Mutations in a minibinder against YwnH

The target was the putative phosphinothricin acetyltransferase YwnH from Rhodobacterales.

Target sequence: MSKLSIRPGASADIRQVADLLNEIIAAGGTTALTEPMTRDALEGWLFDNADRSTWHVAIDDTGEMLGFQWIGIWPELPPEACDIGTFVKTGRSGLGIGSALFEATKQAAIDLGYDWINANIRADNSGGLAYYQSRGFRDWGQLDNIELADGTKVNKTLKRYDLKD

Starting binder, 82 residues: MEKVVTQKEFFKVLKELKKKKLDPFTKKMIYYSFKREIKNGKLKNKEFPLAGFRAIILDPKKGKFKLVDLENGKSVEFKLKD

Structure prediction before any mutation:
Amino acid sequence: MSKLSIRPGASADIRQVADLLNEIIAAGGTTALTEPMTRDALEGWLFDNADRSTWHVAIDDTGEMLGFQWIGIWPELPPEACDIGTFVKTGRSGLGIGSALFEATKQAAIDLGYDWINANIRADNSGGLAYYQSRGFRDWGQLDNIELADGTKVNKTLKRYDLKD
Amino acid sequence: MEKVVTQKEFFKVLKELKKKKLDPFTKKMIYYSFKREIKNGKLKNKEFPLAGFRAIILDPKKGKFKLVDLENGKSVEFKLKD
């Protein structure tokens, strides 16, 4: 019987973060990233602004990372909102991993004092759209003709989860 | 004093290169790639790549750089803050 552990991410997790994220990037069609990311850049991202940001990892009973989820500040959002990123291993996805991550993330967003969580999702990422909707996120906006690093253009759906009320 | 760049300041540089339509997560990752290249202090080369861009080191002591968009050839010079 497989067991799932959710916990805050640590420096030792960065290798598996890089492997997982770069696997998702190579598969394409979900994340907006089109270029592989280095461990150093990912470490910079995940540990920056620790007083307003946090991340959790989903680890199975063999020690394999099945997903991670980050929240933190985003300069183009008001200060009462955080941005979210969700990354689940391809072929291992299901509402179970992402649901468990979001319960930890939701509590962390409350503890950090945010009022709501923003999700910025490729409009052609049907799995991601369904995931955030299933978590209770609601649409609040749309962005058209957003450029990816490889020159590809996509539309984005903006969803939000309200933590207050 | 160490030279620093904030996300907000770096995003202004990308906007000047007419990259305001660039995906937010992509901008964040370019920023952290740039920041790590600077922190690692490996100024052995005069330039380094950043996903779709090339960063050119103009004056490492003054923290002056040039960012070149590889798609359209436009460039912007910028300076890191103290």
């Amino acid at each position: 019987m497989s067991k799932l552990s959710i916990r805050p991410g640590a420096s030792a997790d960065i290798r598996q973060v890089a492997d997982l994220l770069n696997e998702i990037i190579a598969a394409g069609g979900t994340t907006a990233l089109t270029e592989p990311m280095t461990r150093d850049a990912l470490e910079g991202w995940l540990f920056d602004n620790a007083d307003r940001s946090t991340w959790h990892v989903a680890i199975d009973d063999t020690g394999e990372m099945l997903g991670f989820q980050w929240i933190g500040i985003w300069p183009e959002l008001p200060p009462e909102a955080c941005d979210i990123g969700t990354f689940v291993k391809t072929g291992r996805s299901g509402l179970g991993i992402g649901s468990a991550l979001f319960e930890a993330t939701k509590q962390a967003a409350i503890d950090l004092g945010y009022d709501w969580i923003n999700a910025n999702i490729r409009a052609d990422n049907s799995g991601g759209l369904a995931y955030y909707q299933s978590r209770g996120f609601r649409d609040w906006g749309q962005l058209d003709n957003i450029e990816l690093a490889d020159g590809t253009k996509v539309n984005k759906t903006l969803k939000r989860y309200d933590l207050k009320d | 004093m160490e030279k620093v760049v904030t996300q907000k300041e770096f995003f202004k540089v990308l906007k000047e290169l007419k990259k305001k339509k660039l995906d937010p997560f992509t901008k964040k990752m370019i920023y952290y790639s740039f920041k790590r290249e600077i922190k690692n202090g490996k100024l052995k080369n005069k330039e380094f790549p950043l996903a779709g861009f090339r960063a050119i080191i103009l004056d490492p002591k003054k923290g002056k750089f040039k960012l070149v968009d590889l798609e359209n050839g436009k460039s912007v010079e910028f300076k890191l803050k103290d």

Nothing was measured experimentally; all structures and binding effects are computational predictions.

Design 1. Against the starting binder, the first incumbent, the M29F/Y32G/E71Q variant lost heavily on predicted affinity. No reliable bound arrangement emerged. In the binder's second helix, M29 had rested on target L33, M37 and W45, while Y32 had covered target A41, G44 and W45 and hydrogen-bonded to D48. Glycine removed that aromatic surface, a plausible cause, though the three mutations were not separated.

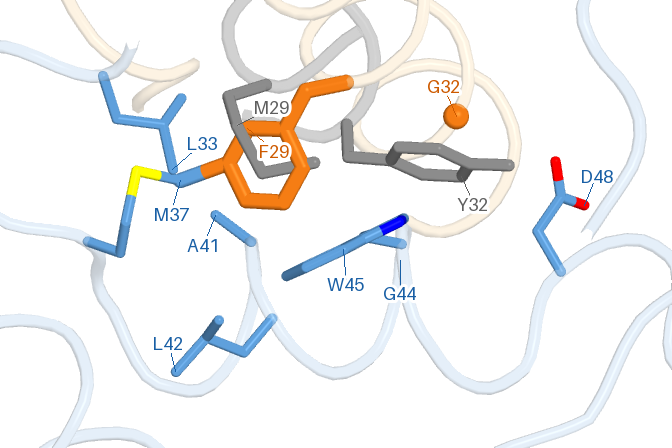
M29F and Y32G near target L33, M37, W45 and D48, with old side chains gray, new ones orange and target residues blue. Here and below, any dashes link polar atoms that lie close in one sampled model; the description keeps to bonds found in a majority of the models.

Design 2. For F11Y, the model expected binding to hold. In the binder's first helix, F11 had lain against target W74 and P75, whereas tyrosine kept only P75. The added hydroxyl seemed to offer no net benefit, and F11 was retained.

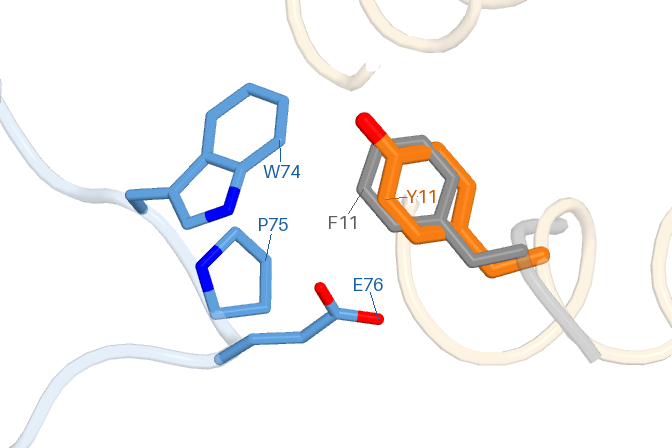
F11Y beside target W74, P75 and E76.

Design 3. Where R36M was made, predicted affinity climbed. R36, in the binder's second helix, had formed a salt bridge and a backbone hydrogen bond with target D40. Methionine gave these up but lay along target D40, A41 and G44. The small side chains of alanine and glycine leave a shallow helical surface, which probably suited a flexible, nonpolar partner. Binder K28 also traded contact with target W70 for a salt bridge to D83. This design became the incumbent.

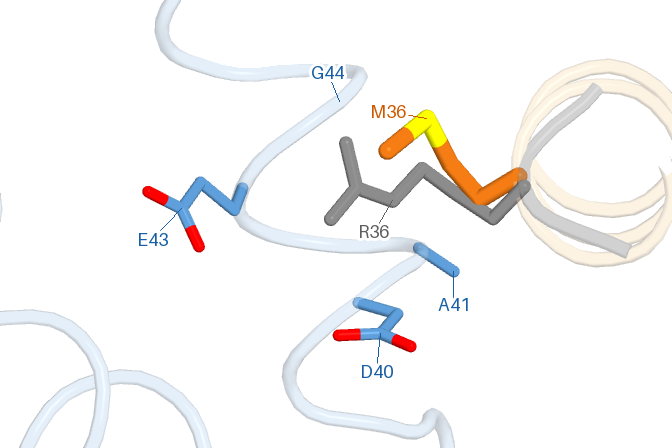
R36M beside target D40, A41, E43 and G44.

Design 4. Modelled binding by the M29F variant trailed that of the incumbent. Phenylalanine kept target L33 and M37 and reached P36, but lost W45. Binder D23 also lost its backbone hydrogen bond to target E147, and binder T26 left target A149. The rigid ring probably fitted less well than methionine and displaced its neighbors. M29 stayed.

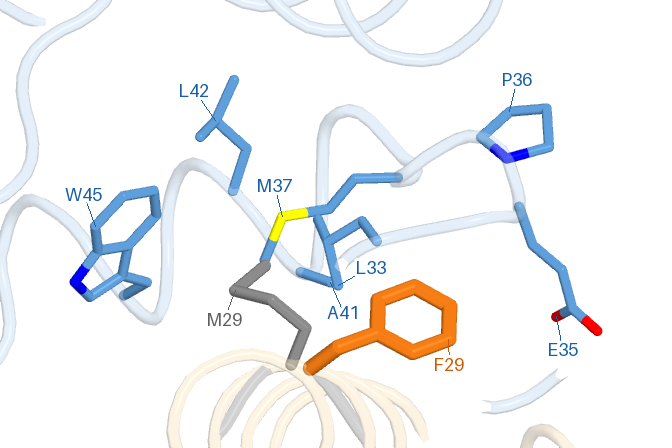
M29F among target L33, P36, M37 and W45.

Design 5. Predicted affinity following K27Y turned out lower. From the binder's second helix, K27 had both leaned on target W74 and formed a salt bridge with E76. Tyrosine preserved only the W74 contact, and binder M29 came away from target W45. New contacts elsewhere, including a salt bridge from binder K20 to target E147, apparently did not compensate. K27 was kept.

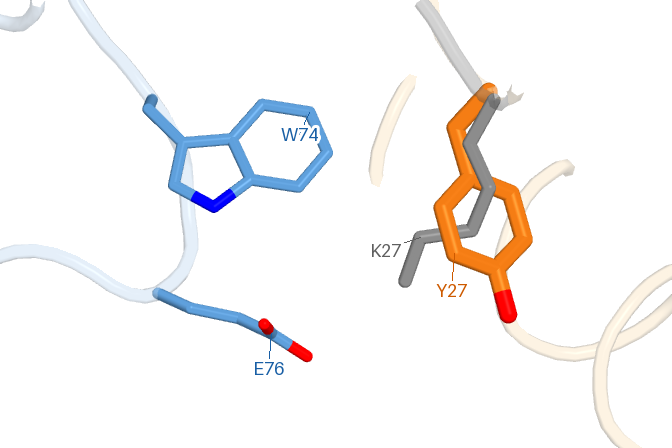
K27Y beside target W74 and E76.

Design 6. Taken together, K20E, F25L and E71L appeared binding-neutral in the model. Binder loop position 20 had no stable target contact with either side chain. In the second helix, F25 had touched target L33, W45 and F87, while leucine reached only L33. Loop residue E71 had sat near the like-charged target E147, and leucine instead met target D150 and G151. Relief of repulsion may have offset lost packing. The incumbent stood.

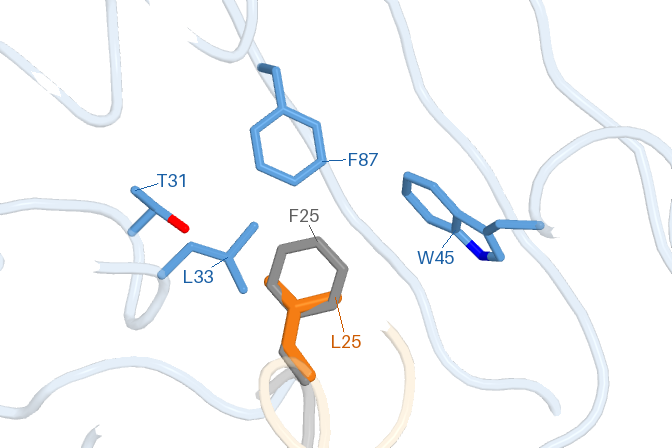
F25L near target L33, W45 and F87.

Design 7. Against the incumbent, the S33G/K35E/E71D variant lost badly on computed affinity. In the binder's second helix, K35 had formed a salt bridge with target D48, and glutamate put a like charge there instead. D71 remained acidic beside target E147. Position 33 only grazed the target either way, although glycine can weaken a helix. Binder F11 and K27 also lost target W74. The charge reversal was a likely but untested explanation, and none of the mutations was kept.

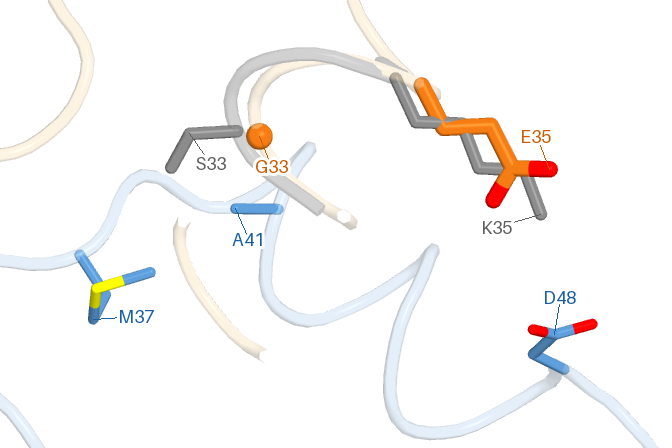
K35E and S33G near target M37, A41 and D48.

Design 8. For K21I, K28E and M36H together, the model expected binding to fall sharply. Binder loop residue 21 kept its contact with target I146 and its backbone hydrogen bond to E147. Binder E28 still lay against target W45 and W74 but lost the salt bridge to D83. Binder H36 hydrogen-bonded to target D40 but no longer covered A41 and G44. Either loss could have contributed, and the design was dropped.

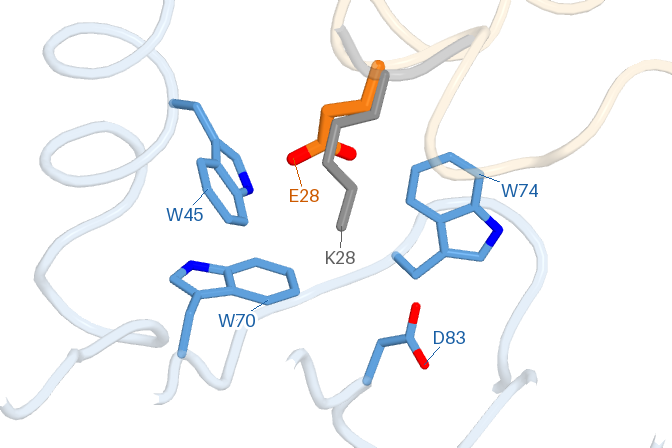
K28E among target W45, W70, W74 and D83.

Design 9. Where D23E was made, predicted affinity slipped. D23, in the loop before the binder's second helix, had touched target A32 and L148, with a backbone hydrogen bond to E147 and a salt bridge to K156. Glutamate kept all of these and added packing against target I146 and K156, so the contacts did not explain the decline. Aspartate often caps the start of a helix well, one possible reason. D23 remained.

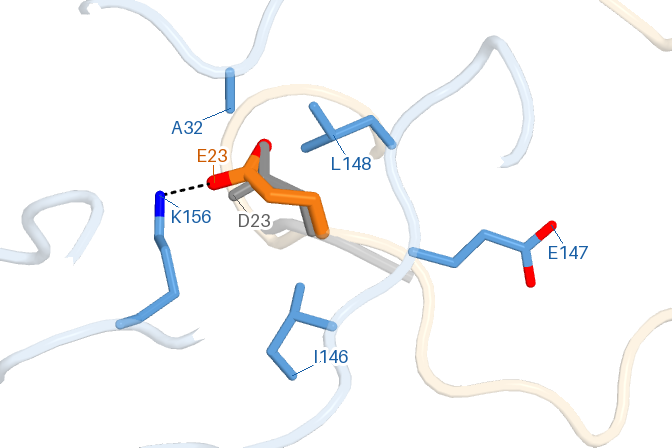
D23E among target A32, I146, E147, L148 and K156.

Design 10. Predicted binding by the Q7L/Y32W/A51V variant fell far behind that of the incumbent. The model could not place this binder confidently. Previously, Q7 in the first helix had touched target P75, and loop residue A51 had touched target E35. Tryptophan lacks the hydroxyl of binder Y32, the likely partner of target D48, and may have crowded the site. Its individual effect was unknown, and all three mutations were discarded.

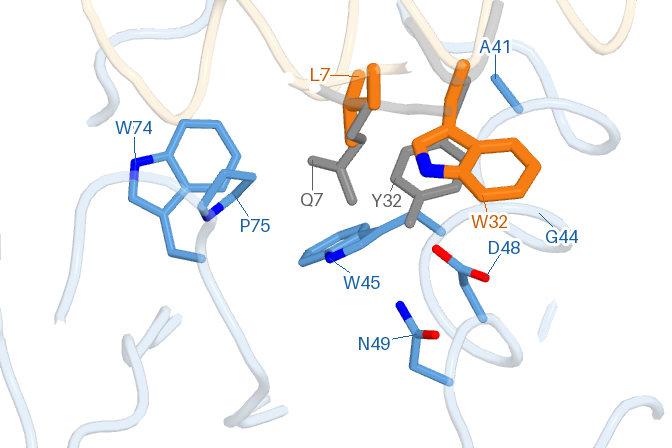
Y32W and Q7L near target W45, D48, W74 and P75.

Design 11. Computed affinity following N40Y came out lower. In the incumbent, N40 in the binder's second helix made only marginal contact with target D40. Tyrosine settled against that aspartate, and binder T26 gained a hydrogen bond to the backbone of target A32. These gains left the decline unexplained, though an acidic surface may offer little to an aromatic ring. N40 was retained.

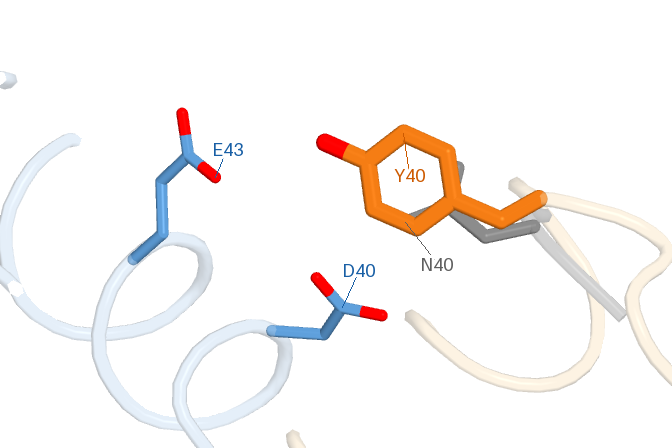
N40Y beside target D40 and E43.

Design 12. Taken together, Q7M, F25Q and M36Q appeared to disfavor binding in the model. Binder M7 added target W74 to the existing P75 contact. However, binder Q25 lost target W45 and F87, and binder Q36 lost target G44. Replacing two nonpolar side chains with amides plausibly outweighed the gain, although the effects were not separated. The incumbent was unchanged.

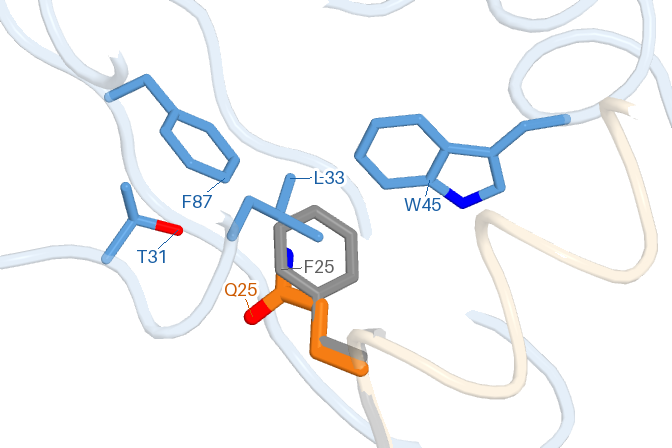
F25Q near target L33, W45 and F87.

Design 13. Against the incumbent, the M36K variant lost on predicted affinity. Lysine touched target D40 without forming a salt bridge and gave up A41 and G44. Binder K27 also lost target W74, and binder K28 lost its salt bridge to target D83. As with arginine, positive charge seemed less useful here than covering the shallow helical surface. M36 stayed.

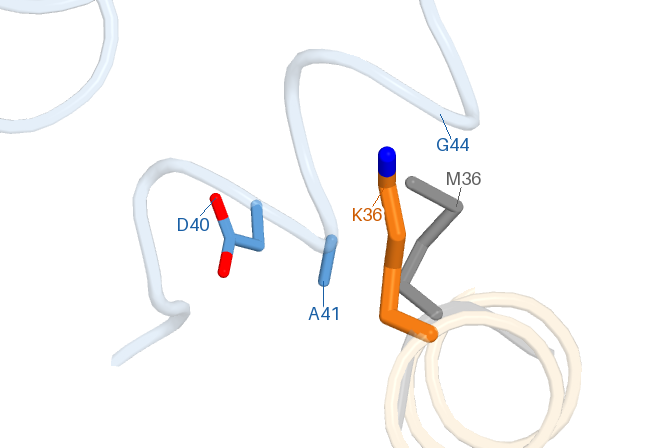
M36K beside target D40, A41 and G44.

Design 14. For K15R, K18R and E71K together, the model expected binding to rise. In the binder's first helix, neither K15 nor K18 had held a lasting target contact. R15 still had none, but R18 formed a salt bridge with target E147 and hydrogen-bonded to the backbone of L148 and A149, as arginine's broad guanidinium group allows. Binder K71 turned repulsion from target E147 into a salt bridge and touched G151, while binder K28 regained target W70. Better charge matching around E147 was the likely benefit, though no mutation was isolated. All three entered the new incumbent.

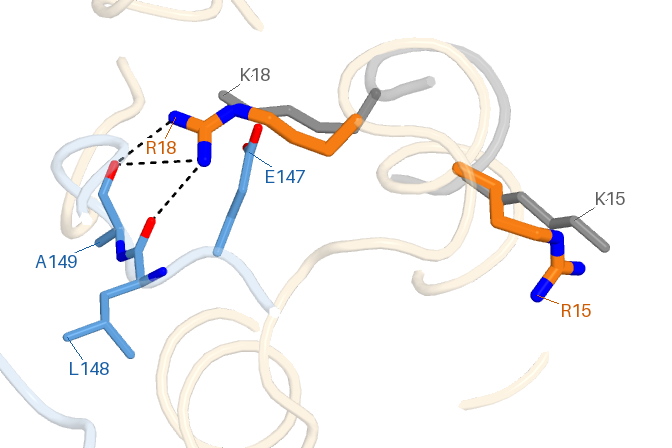
K18R and K15R with target E147, L148 and A149.

Design 15. Where L50S was made, modelled affinity slipped. Position 50, in the binder's first strand, had no persistent target contact with either residue. Yet binder A51 lost target E35, binder K71 lost its salt bridge to target E147, and binder K20 approached the like-charged target K153. Leucine may have supported the fold that positioned these residues, and it was kept.

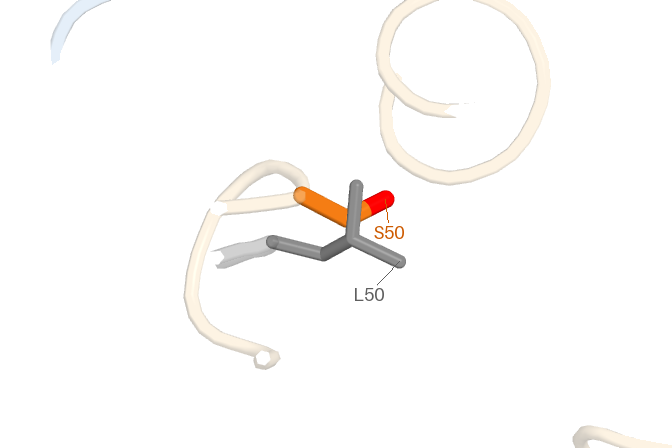
L50S, with no target residue close enough to be drawn.

Design 16. Predicted binding by the T6N variant trailed that of the incumbent. Neither side chain at this binder loop position engaged the target. Binder K21 gained contact with target I146, while binder K28 lost its salt bridge to target D83. The contacts did not reveal how the mutation acted at that distance. T6 was retained.

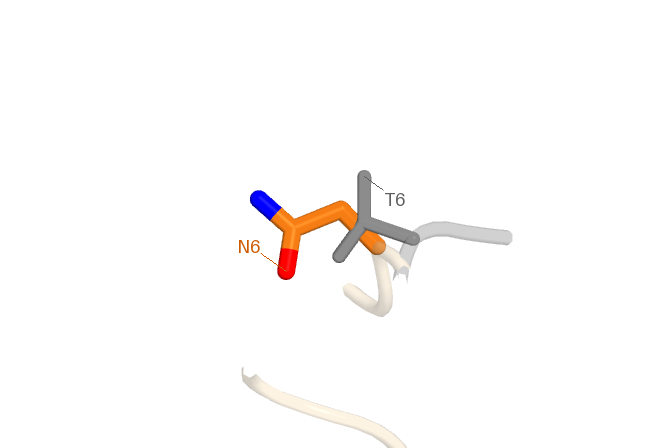
T6N, with no target residue close enough to be drawn.

The best overall was design 14, carrying K15R, K18R, R36M and E71K. It was predicted to bind far better than the starting binder, with a confidently modelled interface.

Final binder: MEKVVTQKEFFKVLRELRKKKLDPFTKKMIYYSFKMEIKNGKLKNKEFPLAGFRAIILDPKKGKFKLVDLKNGKSVEFKLKD

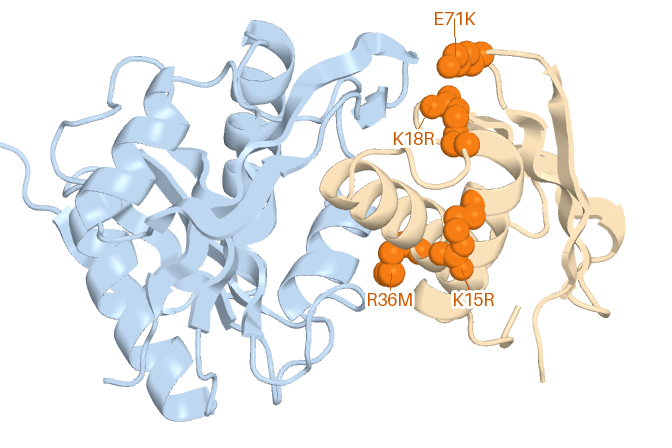
The final complex, with the target pale blue, the binder pale orange and side chains that differ from the start as orange spheres.

The predictions favored a binder whose second helix covered the target's nonpolar surface with closely fitting side chains. F25, M29 and Y32 gathered around target W45, with Y32 also hydrogen-bonding to D48, and M36 covered target A41 and G44. Binder F11, P24, K27 and K28 surrounded target W74. Methionine was preferred at 29 and 36, while tyrosine at 11 was tolerated, as was leucine at 25 alongside other mutations.

Around that core, the predictions favored matched charges: binder K27, K28 and K35 facing target E76, D83 and D48, binder R18 and K71 facing target E147, and the short acid D23 facing target K156. They argued against phenylalanine at 29, tyrosine at 27 or 40, and positive charge at 36. On the weaker evidence of combined mutations, they also disfavored replacing Y32 or placing acids opposite the target's acids. Binder T6 and L50 were best left alone despite making no steady contact with the target.